The target was a PIN domain-containing protein from Streptomyces.

Target sequence: MADTSAVLAGYHQADPDHKAARDVLDAAPTLIMSPLVLAELDHLGRERMGYRTAMSMLDELQQKMAQGRLVVPELTSLDIERAQKIRKHYADLMLDLADATTVVLSATWQTTYVFTLDKRDFLALRPLGPHNSHFTLLPVGIRARTPSTQRQPRRPRRPRR

Starting minibinder sequence: QYREYVADVPKAKYKNDPIALGYLLLAQSEVLAEILGIASVDDLIAALENDDDVDFDVTFEYDDGEELTLAEVKKYLQIVANQ

Backbone model:
Amino acid sequence: MADTSAVLAGYHQADPDHKAARDVLDAAPTLIMSPLVLAELDHLGRERMGYRTAMSMLDELQQKMAQGRLVVPELTSLDIERAQKIRKHYADLMLDLADATTVVLSATWQTTYVFTLDKRDFLALRPLGPHNSHFTLLPVGIRARTPSTQRQPRRPRRPRR
Amino acid sequence: QYREYVADVPKAKYKNDPIALGYLLLAQSEVLAEILGIASVDDLIAALENDDDVDFDVTFEYDDGEELTLAEVKKYLQIVANQ
Repeated sequence: MADTSAVLAGYHQADPDHKAARDVLDAAPTLIMSPLVLAELDHLGRERMGYRTAMSMLDELQQKMAQGRLVVPELTSLDIERAQKIRKHYADLMLDLADATTVVLSATWQTTYVFTLDKRDFLALRPLGPHNSHFTLLPVGIRARTPSTQRQPRRPRRPRR
Repeated sequence: QYREYVADVPKAKYKNDPIALGYLLLAQSEVLAEILGIASVDDLIAALENDDDVDFDVTFEYDDGEELTLAEVKKYLQIVANQ
């Protein structure tokens, strides 16, 4: 799933995360993006990078769509209902609708990978579905894990002697 | 609250590229330090080595489940420090 923060970084040369984000944009075989994220990219792209750079970004995104490397799915009434349920369940995160539709679409498209620089929100969010899973953030590759009842902790523990 | 994080490493891309692996581990460690409220990567690694009073854990692993030890992580971080 592609989120606004990481995609913008891939088009904004002055962004500290530009190279890592660009690598994901160039290498990813298929990105899935909420239509609301696409609208945010246009708005924030014009504000942060200027009109010409934002137009160039949208042209490339359209070319990726034509190649099948970017999918912008339709959002249904049921998708919006599910998105609002997510926003209410995680009320303390104050999620916007774009974030919530990214979570909904991640379940529809059967992926737990999120291309985002918004590490805090997507580490707290859980994928929809029957499994106790977590989102994996790209480009950085970090995910949360639910603490288990395993007898050994994740870190090695040295015997005292 | 006890918090657990996993830093995933794509094995095919990184296992035989120690410089690229070092930069990935550095980026992962910087993000984790920020999330955990720790001042530096060195402090994060020191906290993970000290099993006493931390309320978190971090595992570095390849995408096939093979773990990188903290000693290995430190080795790769030193490689990029020497660049």

All structures and all effects on binding described here were computed from models of the complex, and none was measured.

## Candidate 1: Q28F, I35D, E67W

Introducing Q28F, I35D and E67W into the starting binder, the first template, was predicted to impair binding. No reliable placement on the target emerged. In the template, binder Gln28 had hydrogen-bonded to the backbone of target Val140, and binder Ile35 had rested against target Leu123. Phenylalanine cannot make that side-chain bond and aspartate is a poor partner for leucine, so either could have been responsible. Binder Glu67 had no regular contact to lose.

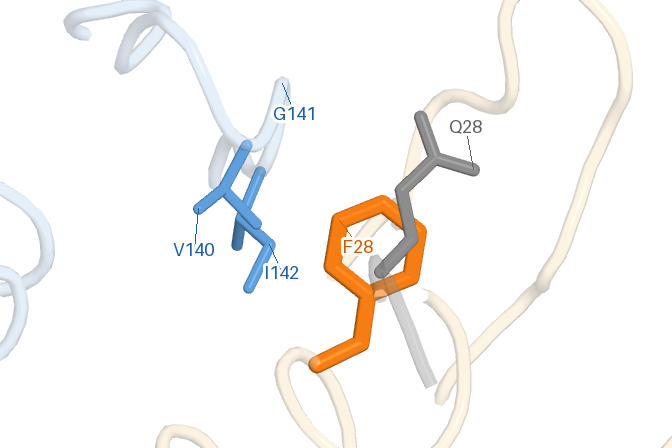
Q28F near target Val140, Gly141 and Ile142, with the old side chain in gray, the new one in orange and target residues in blue. Each close-up shows one of several predicted models, with close polar atoms joined by dashes; only those that persist from model to model count as bonds in the text.

## Candidate 2: V31A, V54L

With V31A and V54L, predicted affinity rose sharply, and this candidate became the template. Val31, in the binder's second helix, had lain against target Lys119 and Ile142; alanine kept only Lys119. Loop position 54 grazed target Arg155 before and after. Backbone hydrogen bonds appeared between binder Glu34 and target Arg120, and between binder Val58 and target Arg154. A smaller residue 31 may have let the helix settle better, although the substitutions were not tested separately.

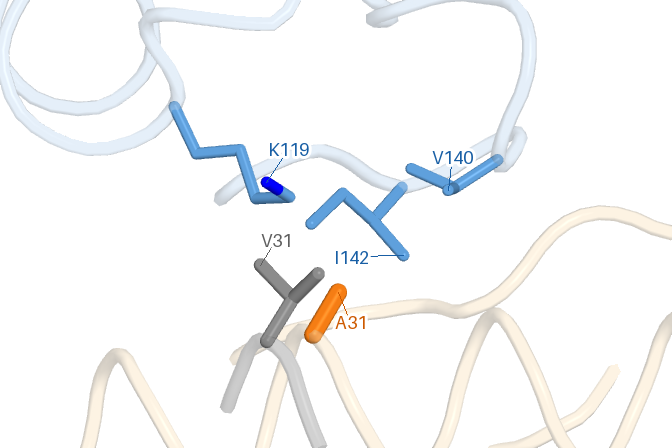
V31A beside target Lys119, Val140 and Ile142.

## Candidate 3: A27M

The single substitution A27M was favored by the calculation and was carried forward. Binder Ala27 had scarcely reached target Val140, whereas methionine lay against it. The longer nonpolar side chain probably filled unused space, outweighing the loss of the bond between binder Val58 and target Arg154.

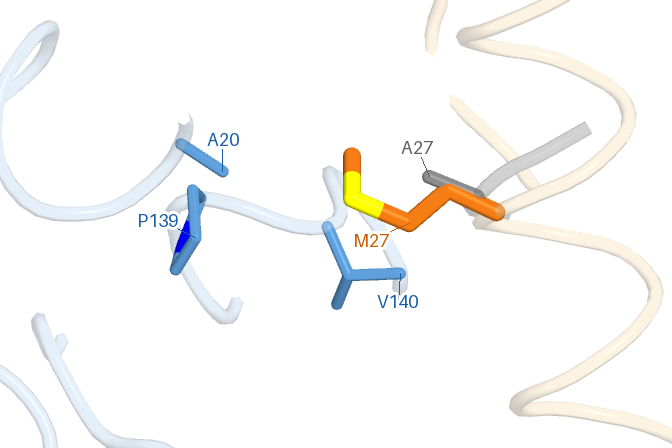
A27M near target Ala20, Pro139 and Val140.

## Candidate 4: A7R, D8Q

Together, A7R and D8Q were predicted to be severely damaging, and the binder's position became uncertain. In the template's first strand, Asp8 had paired its backbone with target Gly141 and formed a salt bridge with target Arg143. Glutamine removed the negative charge, while arginine added bulk and positive charge where binder Ala7 had brushed target Gly141 and Ile142. Either could have disturbed the strand pairing.

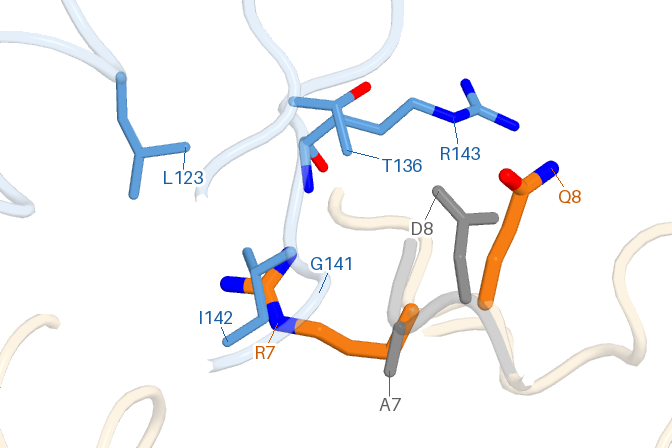
D8Q and A7R, laid onto the template's pose, with target Leu123, Thr136, Gly141, Ile142 and Arg143.

## Candidate 5: Y23K, M27A, A31V

The combination of Y23K, M27A and A31V was strongly disfavored. The binder shifted, its Ala27 only skimmed target Val140, and its Val31 again met target Lys119 and Ile142. Binder position 23 had no consistent contact in either form. Reversing the earlier helix substitutions was the likely cause, and restoring the Ile142 contact evidently did not compensate.

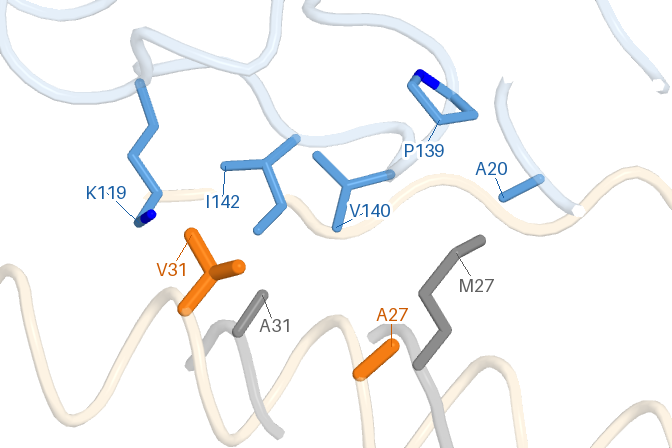
A31V and M27A with target Ala20, Lys119, Pro139, Val140 and Ile142.

## Candidate 6: Y23K, L44F, E61L

Y23K, L44F and E61L were jointly predicted to be advantageous, giving a new template. Binder positions 23 and 44 stayed clear of the target. On the binder's second strand, Glu61 had formed a salt bridge with target Arg143, which leucine merely grazed. The pose shifted, and the contacts did not explain the gain. The result did suggest that this bridge was dispensable and that Lys23 had not been the main problem in candidate 5.

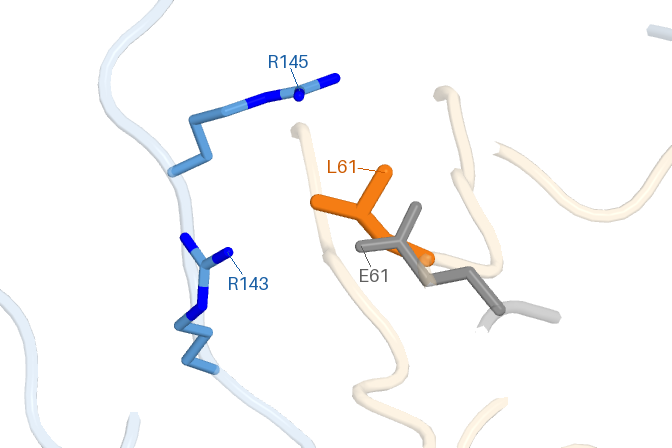
E61L beside target Arg143 and Arg145.

## Candidate 7: Y5D

Predicted affinity fell steeply with Y5D alone. Tyr5, on the binder's first strand, had covered target Leu123 and Ala144; with aspartate, no dependable complex was obtained. A charged group is costly to strip of water, and these nonpolar neighbors probably offered nothing in return.

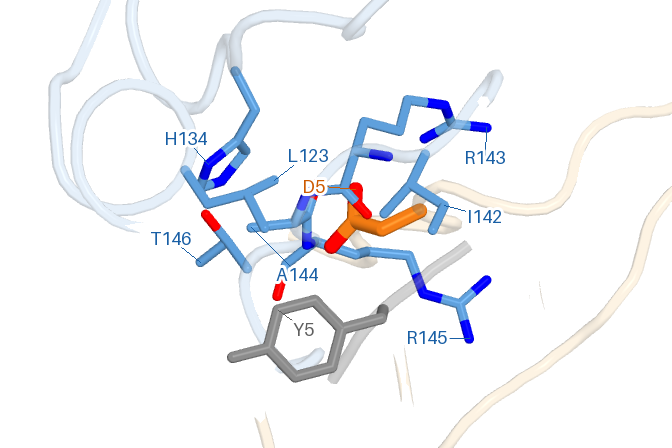
Y5D, laid onto the template's pose, near target Leu123, Ile142, Arg143 and Ala144.

## Candidate 8: Y5K, L48Q

The pairing of Y5K with L48Q was expected to hurt binding badly. Again the model could not settle on a placement. Binder Leu48 had made no steady contact with the target, though replacing it might have affected the binder's third helix. Taken with Y5D, the result suggested that the patch at target Leu123 and Ala144 accommodated neither sign of charge.

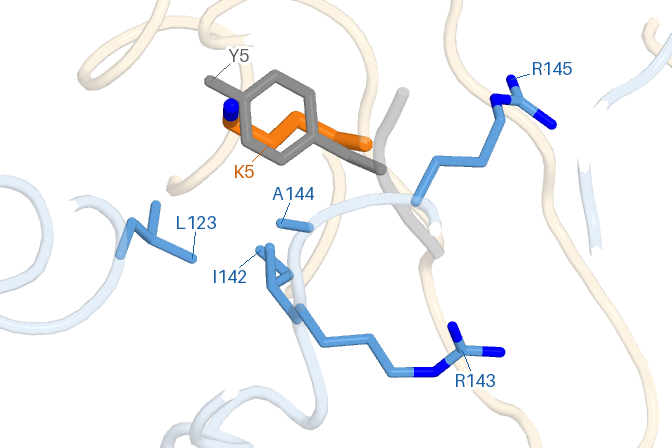
Y5K near target Leu123, Ile142, Arg143, Ala144 and Arg145.

## Candidate 9: Y2N, T69D

Y2N and T69D were predicted to be tolerated, with no clear gain, so the template was kept. Binder Tyr2 had lightly touched target Pro147 and Gln152, whereas asparagine hydrogen-bonded to the backbone of target Arg145. In the shifted pose, binder Asp57 also formed a salt bridge with Arg145, but binder position 69 lost its contact with target Arg160. Gains and losses may have canceled.

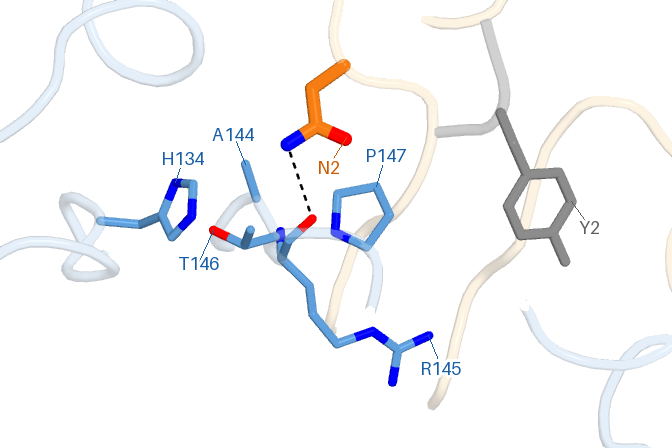
Y2N, with the template laid onto the new pose, near target Ala144, Arg145, Thr146 and Pro147.

## Candidate 10: D8Y, D57E, T69N

A candidate carrying D8Y, D57E and T69N was heavily disfavored by the calculation. Binder Tyr8 kept the backbone pairing with target Gly141 and both touched and hydrogen-bonded to target Arg143, but the salt bridge was gone. The pose moved, binder Val6 came away from Arg143, and binder Asn69 lacked threonine's contact with target Arg160. Binder Glu57 only just reached target Arg145. A neutral hydrogen bond may have been a poor replacement for the charge pair.

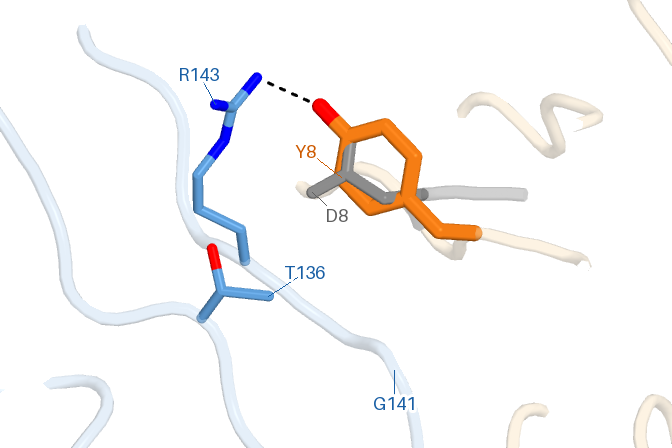
D8Y beside target Thr136, Gly141 and Arg143.

## Candidate 11: M27K, A31E

M27K with A31E was predicted to impair binding. Yet binder Lys27 kept methionine's contact with target Val140 and added a salt bridge to target Asp17, while binder Glu31 reached Val140 and formed a salt bridge with target Lys119. Binder Ile35, however, lost its backbone hydrogen bond with target Arg120. The new charge pairs may not have repaid the cost of removing water, or the larger residue 31 may have hindered the helix.

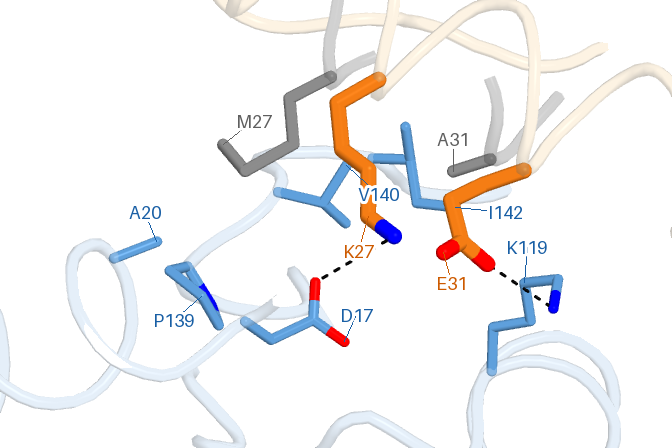
A31E and M27K with target Asp17, Lys119, Val140 and Ile142.

## Candidate 12: Q1G, E34K, N50D

Predicted affinity fell when Q1G, E34K and N50D were combined. Binder Glu34's backbone hydrogen bond with target Arg120 gave way to a faint touch by lysine, and binder Ile35 lost its bond to Arg120 as the pose shifted. Binder Asp50 gained a salt bridge with target Arg158, while position 1 remained uninvolved. Repulsion between Lys34 and target Lys119 and Arg120 was a plausible cause.

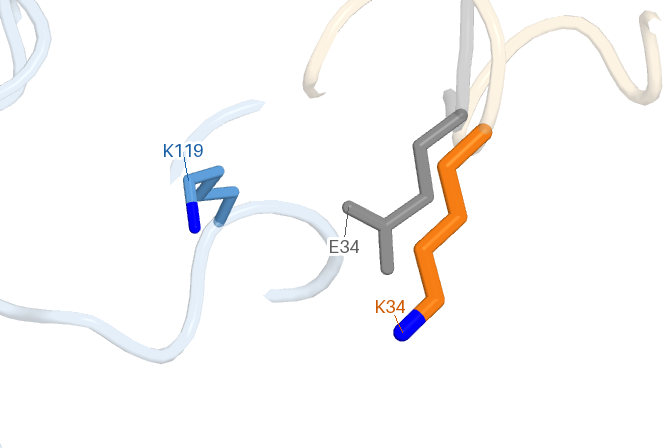
E34K beside target Lys119.

## Candidate 13: E34K, L54V

E34K together with L54V was expected to hurt considerably. Binder residue 34 lost its bond with target Arg120 and had no lasting contact, and binder residue 54 lost its slight touch on target Arg154. This again argued against positive charge at 34. The larger drop than in candidate 12 also left open that Leu54 had contributed to the gain in candidate 2.

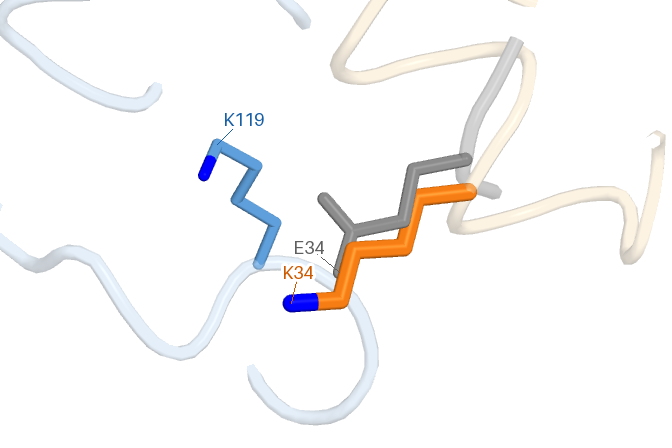
E34K near target Lys119.

## Candidate 14: A31L, D57S

The calculation strongly disfavored A31L with D57S. Binder Leu31 leaned on target Val140 and Ile142 instead of Lys119, and binder Ile35 lost both its contact with Lys119 and its backbone bond with target Arg120. Binder Ser57 gained only a glancing contact with target Arg155. As with valine and glutamate, extra bulk at 31 may have kept the helix from seating well.

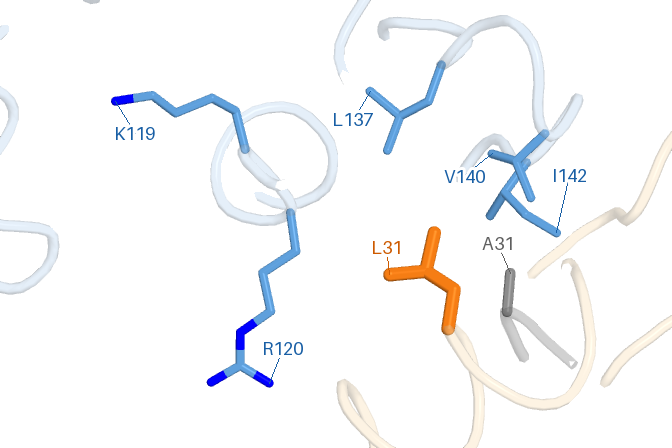
A31L among target Lys119, Arg120, Leu137, Val140 and Ile142.

## Candidate 15: D8N, D51S, L68R

D8N, D51S and L68R were predicted to be highly damaging as a set. Binder Asn8 preserved the backbone pairing with target Gly141 but lost both the salt bridge and the packing with target Arg143. Binder residue 51 exchanged contact with target Arg154 for marginal touches on Arg158 and Arg161, and residue 68 stayed out of contact. Since asparagine is close to aspartate in shape, the missing charge at 8 was a likely contributor.

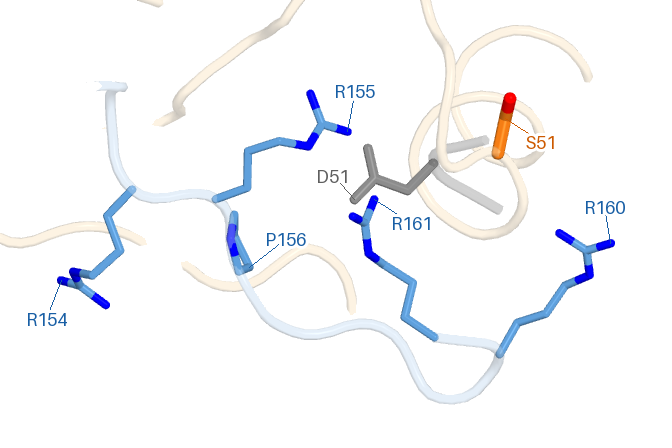
D51S near target Arg154, Arg155, Pro156, Arg160 and Arg161.

## Candidate 16: M27Y, D51N

M27Y and D51N were predicted to improve binding, and both entered the template. Where binder Met27 had met only target Val140, tyrosine spread across target Asp17, Ala20, Pro139 and Val140 and hydrogen-bonded to Asp17. Binder Asn51 gave up contact with target Arg154 and just brushed Arg157. Tyrosine probably supplied the gain, its ring suiting the nonpolar surface and its hydroxyl the acidic rim, though it was not tested alone.

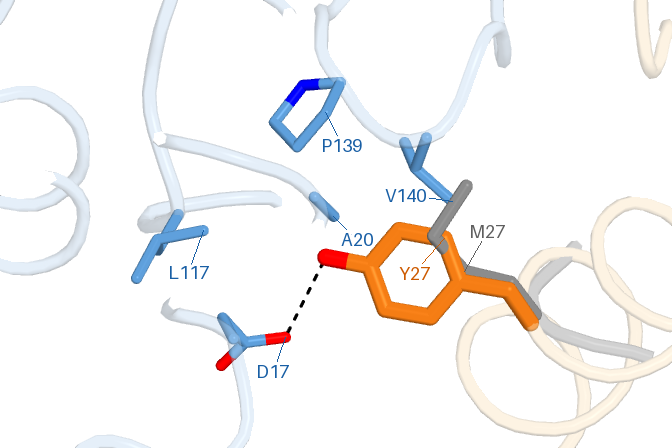
M27Y with target Asp17, Ala20, Leu117, Pro139 and Val140.

## Candidate 17: Y5A, L48I

Y5A with L48I left predicted affinity essentially unchanged, and the template was retained. Binder Ala5 only skimmed target Arg143 and Ala144, but the pose shifted and binder Tyr2 took over the contacts with target Leu123 and Ala144. Binder Glu4 lost touch with target Pro147, and binder Thr59 lost a hydrogen bond to target Arg145. Position 48 stayed out of contact. The ring at 5 thus appeared replaceable, at least when the replacement was uncharged and another ring covered the patch.

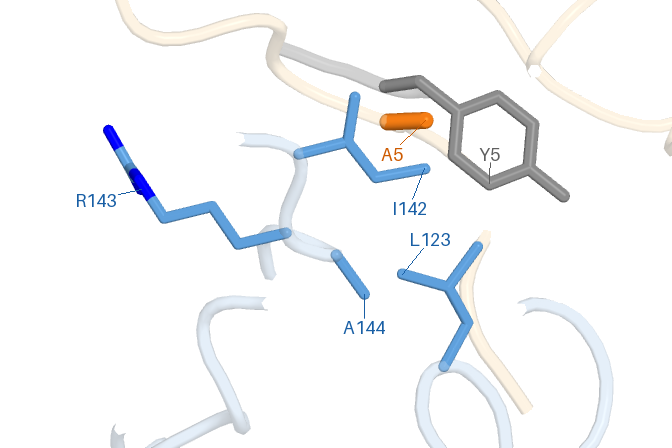
Y5A near target Leu123, Ile142, Arg143 and Ala144.

## The resulting design

Candidate 16 was the best overall, with a confidently modelled interface and predicted binding far better than at the start. Relative to the starting binder, it carried Y23K, A27Y, V31A, L44F, D51N, V54L and E61L.

Final sequence: QYREYVADVPKAKYKNDPIALGKLLLYQSEALAEILGIASVDDFIAALENNDDLDFDVTFLYDDGEELTLAEVKKYLQIVANQ

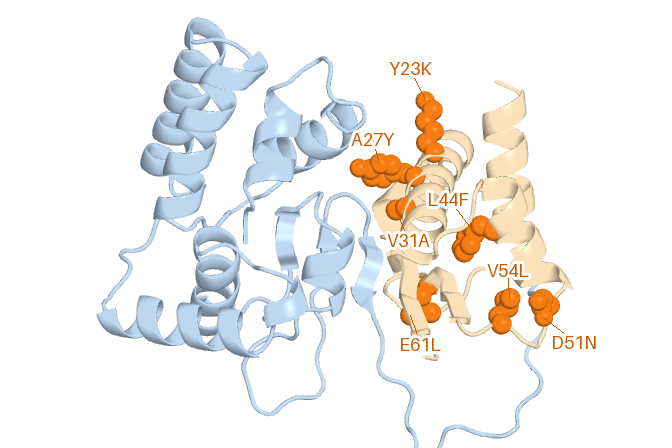
The final complex, with the target in pale blue, the binder in pale orange and side chains that differ from the start as orange spheres.

## What the predictions favored

The binder's first strand carried one part of the interface, with Glu4, Val6 and Asp8 pairing through their backbones with target Arg145, Arg143 and Gly141. The predictions favored keeping Asp8 opposite Arg143, since every candidate that neutralized it fared much worse, although each had other substitutions too. They also favored nonpolar cover for target Leu123 and Ala144, normally from binder Tyr5, with no charge at that position.

The binder's second helix carried the other part. The favored arrangement had tyrosine at 27 spanning target Asp17 to the patch at Val140, glutamine at 28 bonding to the Val140 backbone, and a small alanine at 31. Binder Leu32 lay against target Ile142, Glu34 faced Arg120, and Ile35 met Lys119 and Leu123. The calculations argued against bulk at 31, lysine at 34 and substitutions that loosened the helix from Arg120, though the evidence came from combined changes. Extra salt bridges did not by themselves raise predicted affinity, and contacts with the target's arginine-rich tail varied too much to offer a dependable anchor.